Minibinder variants against phosphoserine phosphatase

A leucine on a short helical turn, set among aspartates and arginines, was the most distinctive residue of this site on phosphoserine phosphatase from Pseudomonadota.

Target sequence: MIIEIGIQVASEYRPDLSDVMRDRYAFAYHITIQNRSPETVTLRRRHWDITDAHGKRQTVEGAGVVGEQPRLLPGQIFEYSSSVILDAPWGEMSGRYLFEIADGSQAWAPIEPFSLKAEFTLQ

Starting minibinder, 63 residues: DELVAVSDLTLEEIARLLANPPFEGDTIRFKAKNGERWVPRASFEAMKDEYYELVRANPEAFI

Co-folded model of the target and the binder:
Amino acid sequence: MIIEIGIQVASEYRPDLSDVMRDRYAFAYHITIQNRSPETVTLRRRHWDITDAHGKRQTVEGAGVVGEQPRLLPGQIFEYSSSVILDAPWGEMSGRYLFEIADGSQAWAPIEPFSLKAEFTLQ
Amino acid sequence: DELVAVSDLTLEEIARLLANPPFEGDTIRFKAKNGERWVPRASFEAMKDEYYELVRANPEAFI
């Protein structure tokens, strides 16, 4: 049995939600998940590894995403947005989603590392 | 569309608020489970430090 999950991430620095004088750097990220498999899958868990410019590591794990455990038919897309706040102006996120397949087996789908970088507007 | 007191938001609703596009004008609109809601910008700004403490204490609700 083969599953193939397409995962794309777009991140954005949020200066409106940041407080650089207190070393609070906020980022939003938008995730697009597509089931490219012939099997129906259900997203059950997420795992995030987060590393900032200070070398601080953080791990986050939980059920589903944004309070949901989406069930994806073949070819179906699920999109969501979330946020993260770092104590440093730079960082990196990577992780994985645990999917349950129709036969009850489970497989992890990796999330490629993506950068979180604060940008300061000139003017 | 429903005005919501900032103190009445669940952690999940705060996470949705923080993930919205940049704020404009005097209100912040966000999608909640029961439809679109909004909060006054001034109320959000007054609660900003509390939201940061909630994120620090509950990372799994926001990340």
């Amino acid at each position: 049995m083969i599953i193939e999950i397409g995962i794309q991430v777009a991140s954005e620095y949020r200066p409106d939600l940041s407080d650089v004088m207190r070393d609070r750097y906020a980022f939003a990220y938008h995730i697009t998940i597509q089931n490219r498999s012939p099997e129906t899958v259900t997203l059950r868990r997420r795992h995030w590894d987060i590393t900032d410019a200070h070398g601080k590591r953080q791990t986050v794990e939980g059920a589903g995403v944004v309070g949901e455990q989406p069930r994806l038919l073949p070819g179906q897309i699920f999109e969501y947005s979330s946020s993260v706040i770092l104590d440093a102006p730079w960082g990196e996120m990577s992780g994985r989603y645990l999917f349950e397949i129709a036969d009850g087996s489970q497989a992890w789908a990796p999330i490629e590392p993506f950068s979180l970088k604060a940008e300061f507007t000139l003017q | 569309d429903e005005l919501v007191a900032v103190s009445d938001l669940t952690l999940e609703e705060i996470a949705r608020l923080l993930a919205n596009p940049p704020f404009e004008g005097d209100t912040i609109r966000f999608k909640a489970k029961n439809g679109e809601r909004w909060v006054p910008r001034a109320s959000f700004e007054a609660m900003k430090d509390e939201y940061y403490e909630l994120v620090r204490a509950n990372p799994e609700a926001f990340i």

All structures and effects described here were predicted by computation, and none was checked in an experiment. Each variant was built from, and compared with, the best design so far, called the parent. Residues belong to the binder unless marked as the target's. The starting design had no reliably modelled position on the target.

Variant 1. With asparagine in place of Lys48 and valine in place of Glu53, predicted affinity decreased. Both edits removed charges from the second helix, but neither design docked convincingly, so no contact explained the loss.

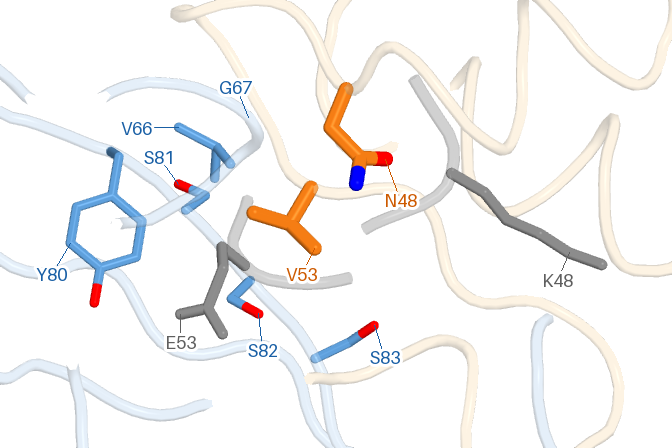
Asparagine in place of Lys48 and valine in place of Glu53 near target Val66 and Tyr80 to Ser83, with the old binder laid onto the new pose, old side chains gray, new ones orange and target residues blue. Here and below, any dashes link polar atoms that lie close in one sampled model; the text counts only contacts that most of the models share.

Variant 2. Aspartate in place of Ala32 and alanine in place of Glu53 decreased predicted affinity. A loop gained a negative charge and the second helix lost one, while the binder's placement stayed uncertain.

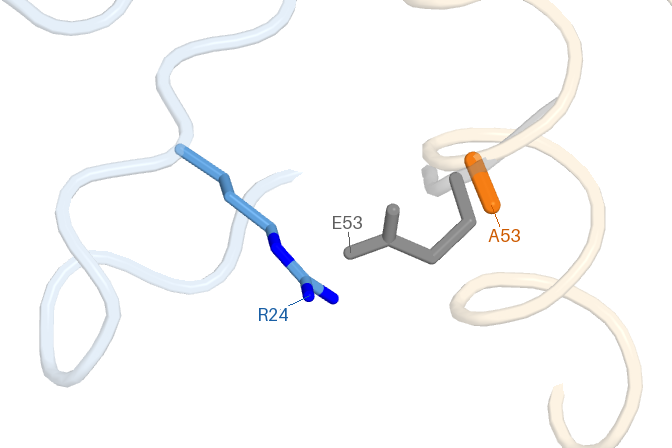
Alanine in place of Glu53, with target Arg24.

Variant 3. Serine in place of Phe23, together with leucine in place of Val55, brought a decrease in predicted affinity. The first strand gave up an aromatic ring and the second helix gained bulk, with no dependable interface to interpret.

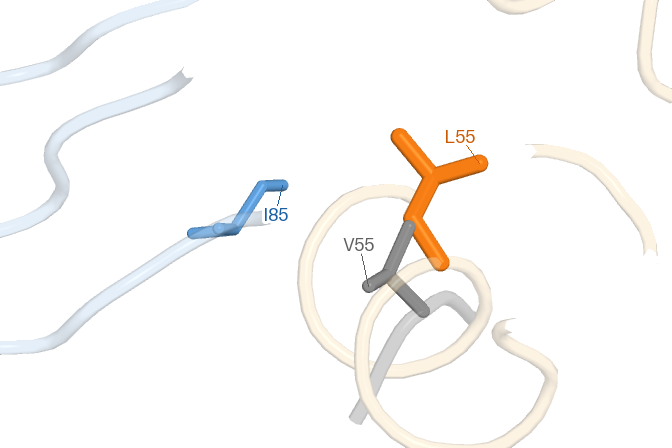
Leucine in place of Val55, with target Ile85.

Variant 4. This variant had glutamine in place of Pro21 and glutamate in place of Ile63, and its predicted affinity decreased. Making a loop and the chain's end more polar left the binding mode unresolved.

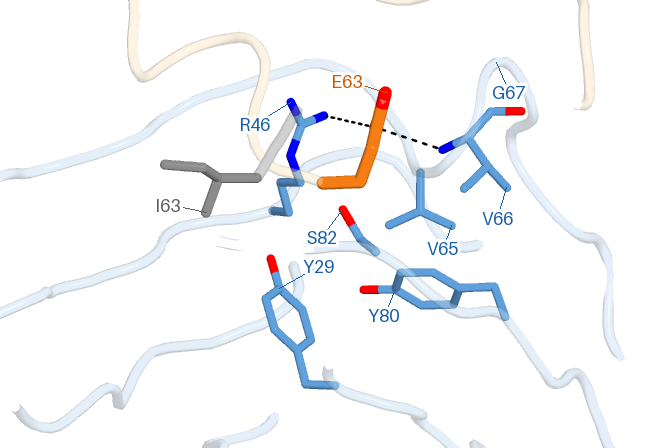
Glutamate in place of Ile63, near target Tyr29, Arg46, Val66 and Ser82.

Variant 5. With phenylalanine in place of Lys48 and tyrosine in place of Glu53, predicted affinity decreased. Aromatic rings at these second-helix positions did not settle the binder on the target, and the starting design remained the parent.

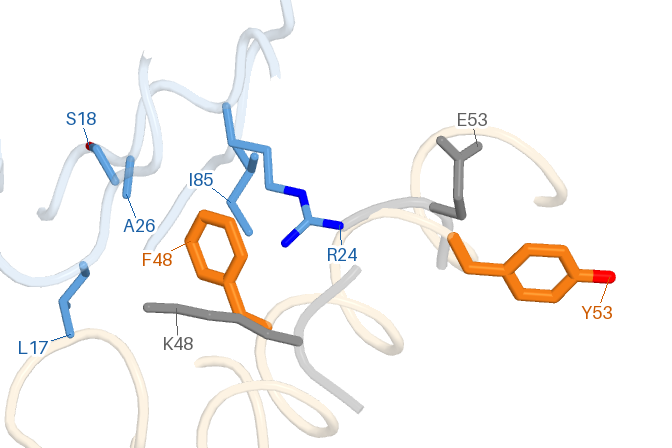
Phenylalanine in place of Lys48 and tyrosine in place of Glu53 near target Leu17, Arg24 and Ile85, with the old binder laid onto the new pose.

Variant 6. Phenylalanine in place of Leu18 and glutamate in place of Asn20 increased predicted affinity greatly. The binder now took up a defined position. In its first helix, Phe18 rested against target Leu17, and the backbones of both new residues hydrogen-bonded to target Arg14. A broad ring plausibly covered the target leucine better than Leu18 could, although the two edits were not separated. Both were carried forward.

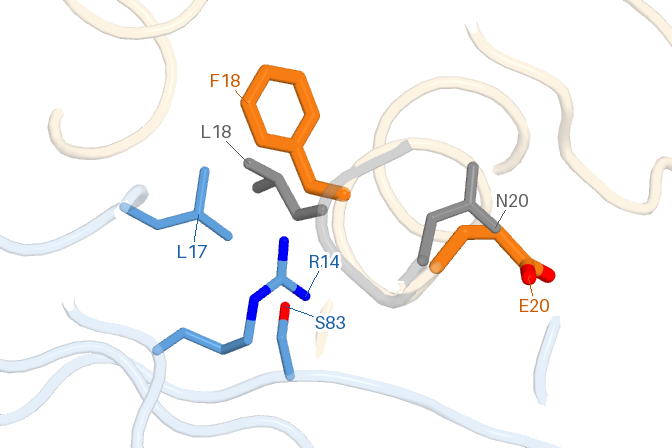
Phenylalanine in place of Leu18 and glutamate in place of Asn20, with target Arg14, Leu17 and Ser83.

Variant 7. Aspartate in place of Glu12 and leucine in place of Phe18 produced a large decrease in predicted affinity. Glu12 had touched target Gly67 and Phe18 had covered target Leu17, but the variant could no longer be placed reliably. Glu20 was still present, which suggested that the ring mattered, though shortening residue 12 may have contributed.

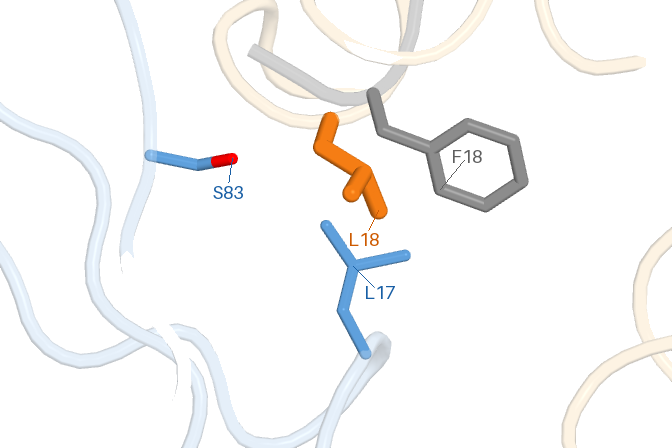
Leucine in place of Phe18, with target Leu17 and Ser83.

Variant 8. With arginine in place of Pro22, predicted affinity increased. The proline, in the first strand, had only grazed target Arg14 and Asp16, and the arginine made no lasting contact. Nearby, Glu20 gained packing and a hydrogen bond with target Ser81, and Pro21 settled against target Arg14, which lost its bonds to the backbones of Phe18 and Glu20. The benefit was probably indirect, perhaps from relaxing a backbone constrained by proline. Arg22 was kept.

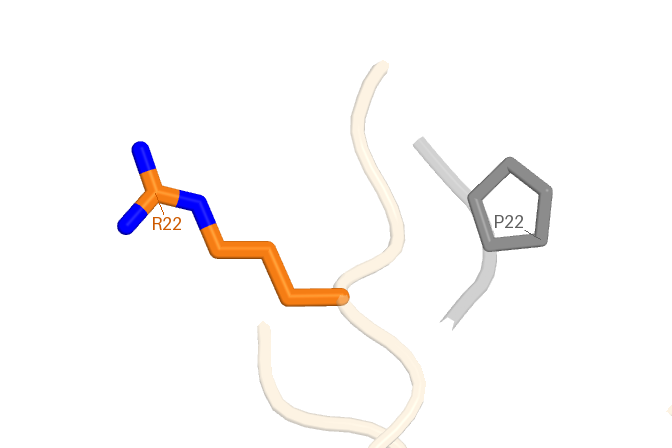
Arginine in place of Pro22, with the old binder laid onto the new pose and no target residue near enough to draw.

Variant 9. Asparagine in place of Glu12 and tyrosine in place of Glu60 decreased predicted affinity. Residue 12 still touched target Val66 and added target Gly67, while loop residue 60 kept its backbone bond to target Arg46. Lys33 exchanged a hydrogen bond to target Gly67 for contact with target Glu68, and Glu53 gained a salt bridge to target Arg24. These shifts did not clearly explain the result.

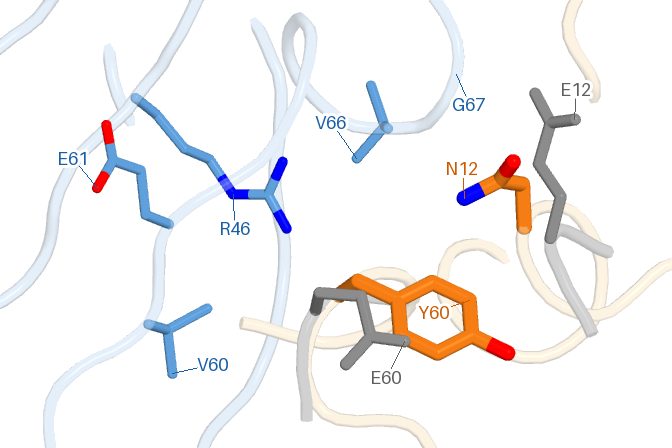
Asparagine in place of Glu12 and tyrosine in place of Glu60, near target Arg46, Glu61, Val66 and Gly67.

Variant 10. Glycine in place of Pro21, paired with glutamate in place of Arg41, increased predicted affinity. Where the loop proline had leaned on target Arg14, glycine made a backbone hydrogen bond. Phe18 now also reached target Ile85, Phe23 reached target Asp16, and Arg16 left target Val66 and Glu68 to bond with the backbone of target Ser81. A more flexible loop may have allowed this fit. Residue 41, in the second helix, had no persistent contact in either form, but its charge reversal could also have counted. Both edits passed into the parent.

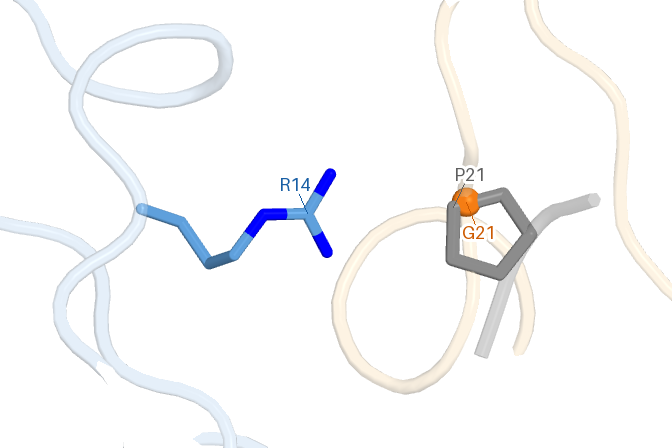
Glycine in place of Pro21, with target Arg14.

Variant 11. With alanine in place of Phe18 and leucine in place of Phe23, predicted affinity decreased sharply. Both rings had pressed on target Leu17, with Phe18 also meeting target Ile85 and Phe23 target Asp16. The docking became uncertain, presumably because the smaller side chains could not maintain this hydrophobic cluster.

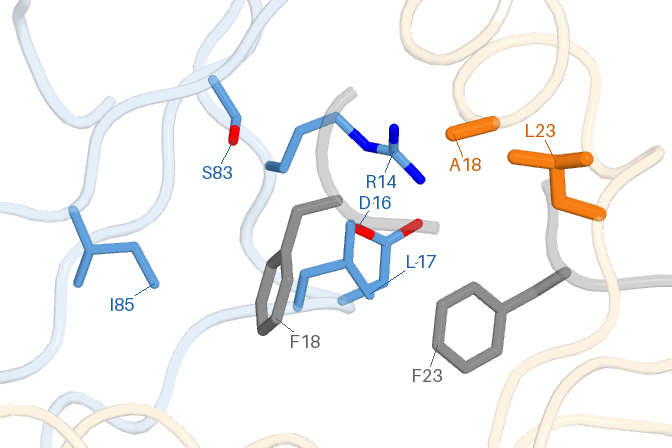
Alanine in place of Phe18 and leucine in place of Phe23, laid onto the parent's pose near target Asp16, Leu17 and Ile85.

Variant 12. Glutamate in place of Phe44 and tryptophan in place of Glu60 greatly decreased predicted affinity. Phe44 had contacted target Leu17 from the second helix, and the Glu60 backbone had bonded to target Arg46. No trustworthy complex remained. Burying a carboxylate beside a leucine would be costly, though the bulky tryptophan could have shared the blame.

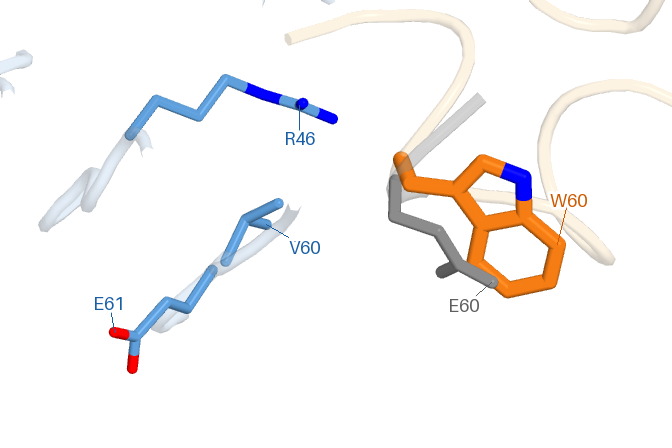
Tryptophan in place of Glu60, with target Arg46, Val60 and Glu61.

Variant 13. Isoleucine in place of Phe18 and glutamine in place of Glu60 led to a steep decrease in predicted affinity. Ile18 still met target Leu17 and made a backbone bond to target Arg14, but fell short of target Ile85. Gln60 kept the bond to target Arg46 and added contacts with target Glu61. Elsewhere, Arg16 lost its bond to target Ser81, and Lys48 its salt bridge to target Asp19. Taken with the leucine and alanine variants, this suggested that position 18 needed a ring's reach as well as hydrophobicity.

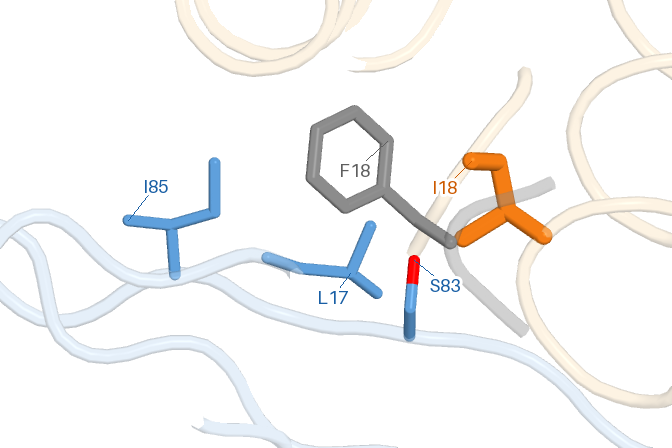
Isoleucine in place of Phe18, with target Leu17, Ser83 and Ile85.

Variant 14. With valine in place of Phe44 and aspartate in place of Tyr52, both in the second helix, predicted affinity decreased greatly. Val44 did not reach target Leu17, and Phe23 slipped off target Asp16 and Leu17. Asp52 still touched target Arg24 and Ile85 but lacked the tyrosine's hydrogen bonds to the backbone of target Leu17 and Asp19. Both side chains were probably too short, and new contacts, including a salt bridge from Arg16 to target Glu68, did not compensate.

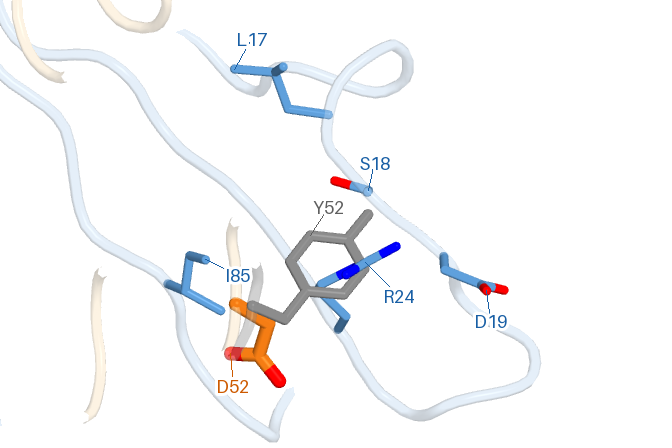
Aspartate in place of Tyr52, near target Leu17, Asp19, Arg24 and Ile85.

Variant 15. Leucine in place of Ala15 caused a large decrease in predicted affinity. This first-helix position had little contact either way, brushing target Ser83 as alanine and target Val66 as leucine. Yet despite some new polar contacts, Phe18 lost target Ile85, Phe23 lost target Leu17, and Arg16 lost target Ser81. The extra bulk seemed to shift the binder and unseat its rings.

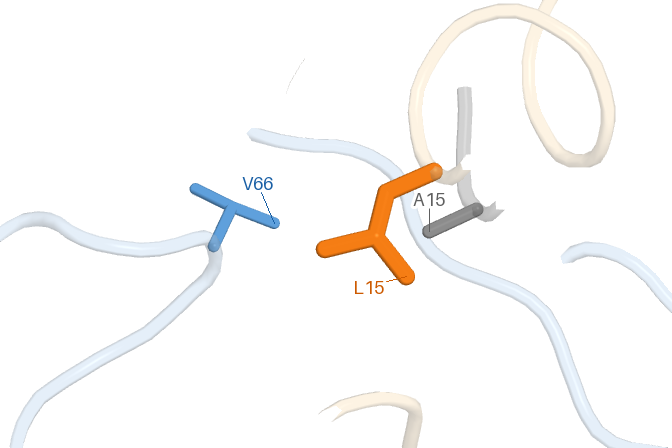
Leucine in place of Ala15, with target Val66.

Variant 16. Threonine in place of Trp38 and tyrosine in place of Val55 increased predicted affinity. Valine had touched only target Ile85, whereas tyrosine lay against target Val84 and Ile85 and hydrogen-bonded to the latter's backbone. Phe18 gained target Ala26, while Phe62 lost a backbone bond to target Ser82. Residue 38, in the third strand, had no stable contact before or after, so the tyrosine was the likelier cause, though it was not tested alone. Both edits were retained.

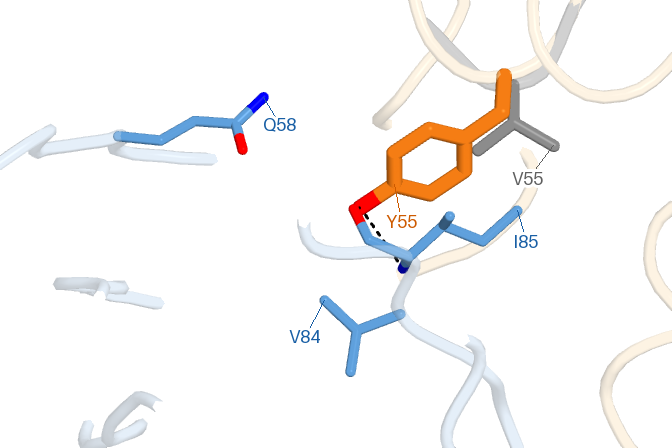
Tyrosine in place of Val55, with target Gln58, Val84 and Ile85.

Variant 17. With phenylalanine in place of Tyr55 and valine in place of Phe62, predicted affinity decreased sharply. The binder lost its defined placement. Phe55 lacked the hydroxyl that had presumably bonded to target Ile85, and a branched valine may have disturbed the main-chain pairing of loop residue 62 with target Ser83. Either edit could have been responsible.

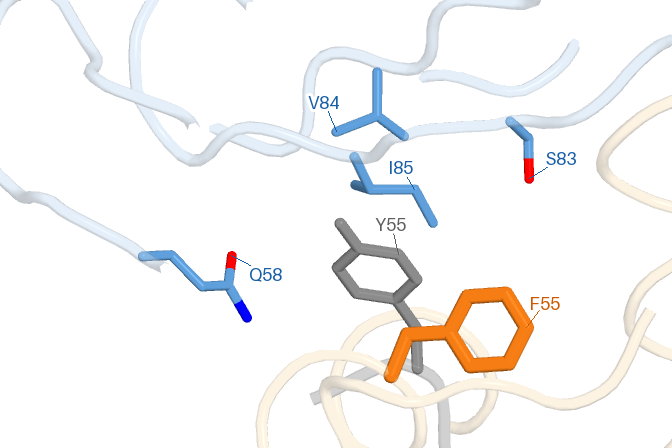
Phenylalanine in place of Tyr55, laid onto the parent's pose near target Gln58, Ser83, Val84 and Ile85.

Variant 18. Tryptophan in place of Tyr52 and glutamine in place of Tyr55 decreased predicted affinity by a wide margin. Trp52 kept the tyrosine's packing partners and added target Arg22, but lost the bonds to the backbone of target Leu17 and Asp19. Gln55 preserved the contacts with target Val84 and Ile85, including the hydrogen bond. This pointed to the loss of the Tyr52 hydroxyl, without excluding a cost from removing the ring at 55.

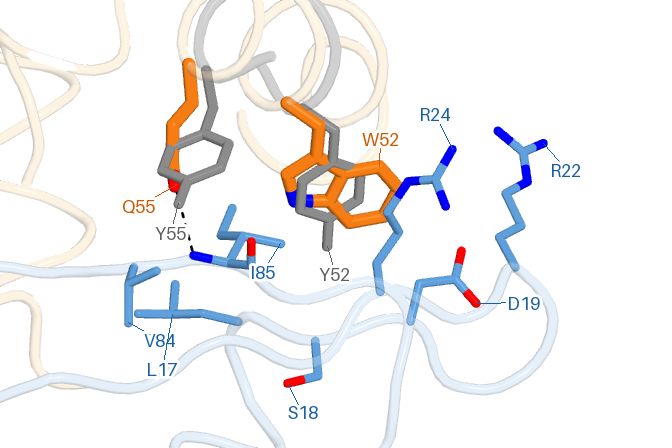
Tryptophan in place of Tyr52 and glutamine in place of Tyr55, near target Leu17, Asp19, Arg22, Arg24, Val84 and Ile85.

The best design was variant 16, with far higher predicted affinity than the start and a confidently modelled interface. It carried the edits that introduced Phe18, Glu20, Gly21, Arg22, Thr38, Glu41 and Tyr55.

Final sequence: DELVAVSDLTLEEIARLFAEGRFEGDTIRFKAKNGERTVPEASFEAMKDEYYELYRANPEAFI

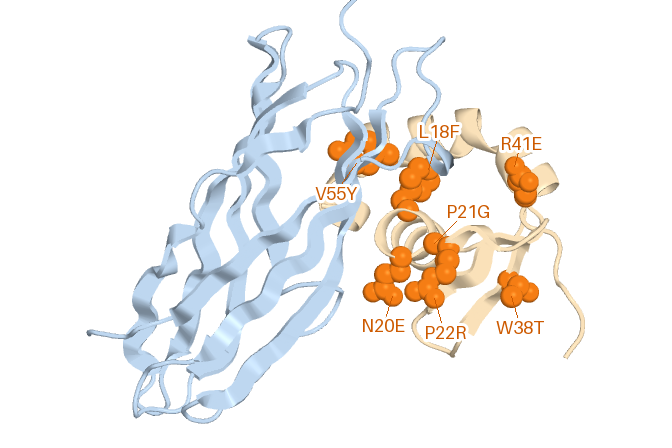
The whole final complex, with the target pale blue, the binder pale orange and side chains that differ from the start as orange spheres.

Overall, the predictions favored aromatic rings around target Leu17, supplied by Phe18, Phe23 and Phe44, with Phe18 extending to target Ala26 and Ile85. They also favored tyrosines at 52 and 55, which could pack while hydrogen-bonding to the target's backbone. Around this core, Lys48 and Asp49 formed salt bridges with target Asp19 and Arg22, respectively, and the backbone of the binder's tail bonded to target Arg46 and Ser83. The preferred designs kept a small alanine at 15 and had glycine and arginine in place of the prolines at 21 and 22. Although most edits were assessed in pairs, the predictions argued against added bulk at 15, smaller or charged side chains in the phenylalanine cluster, and replacing either interface tyrosine.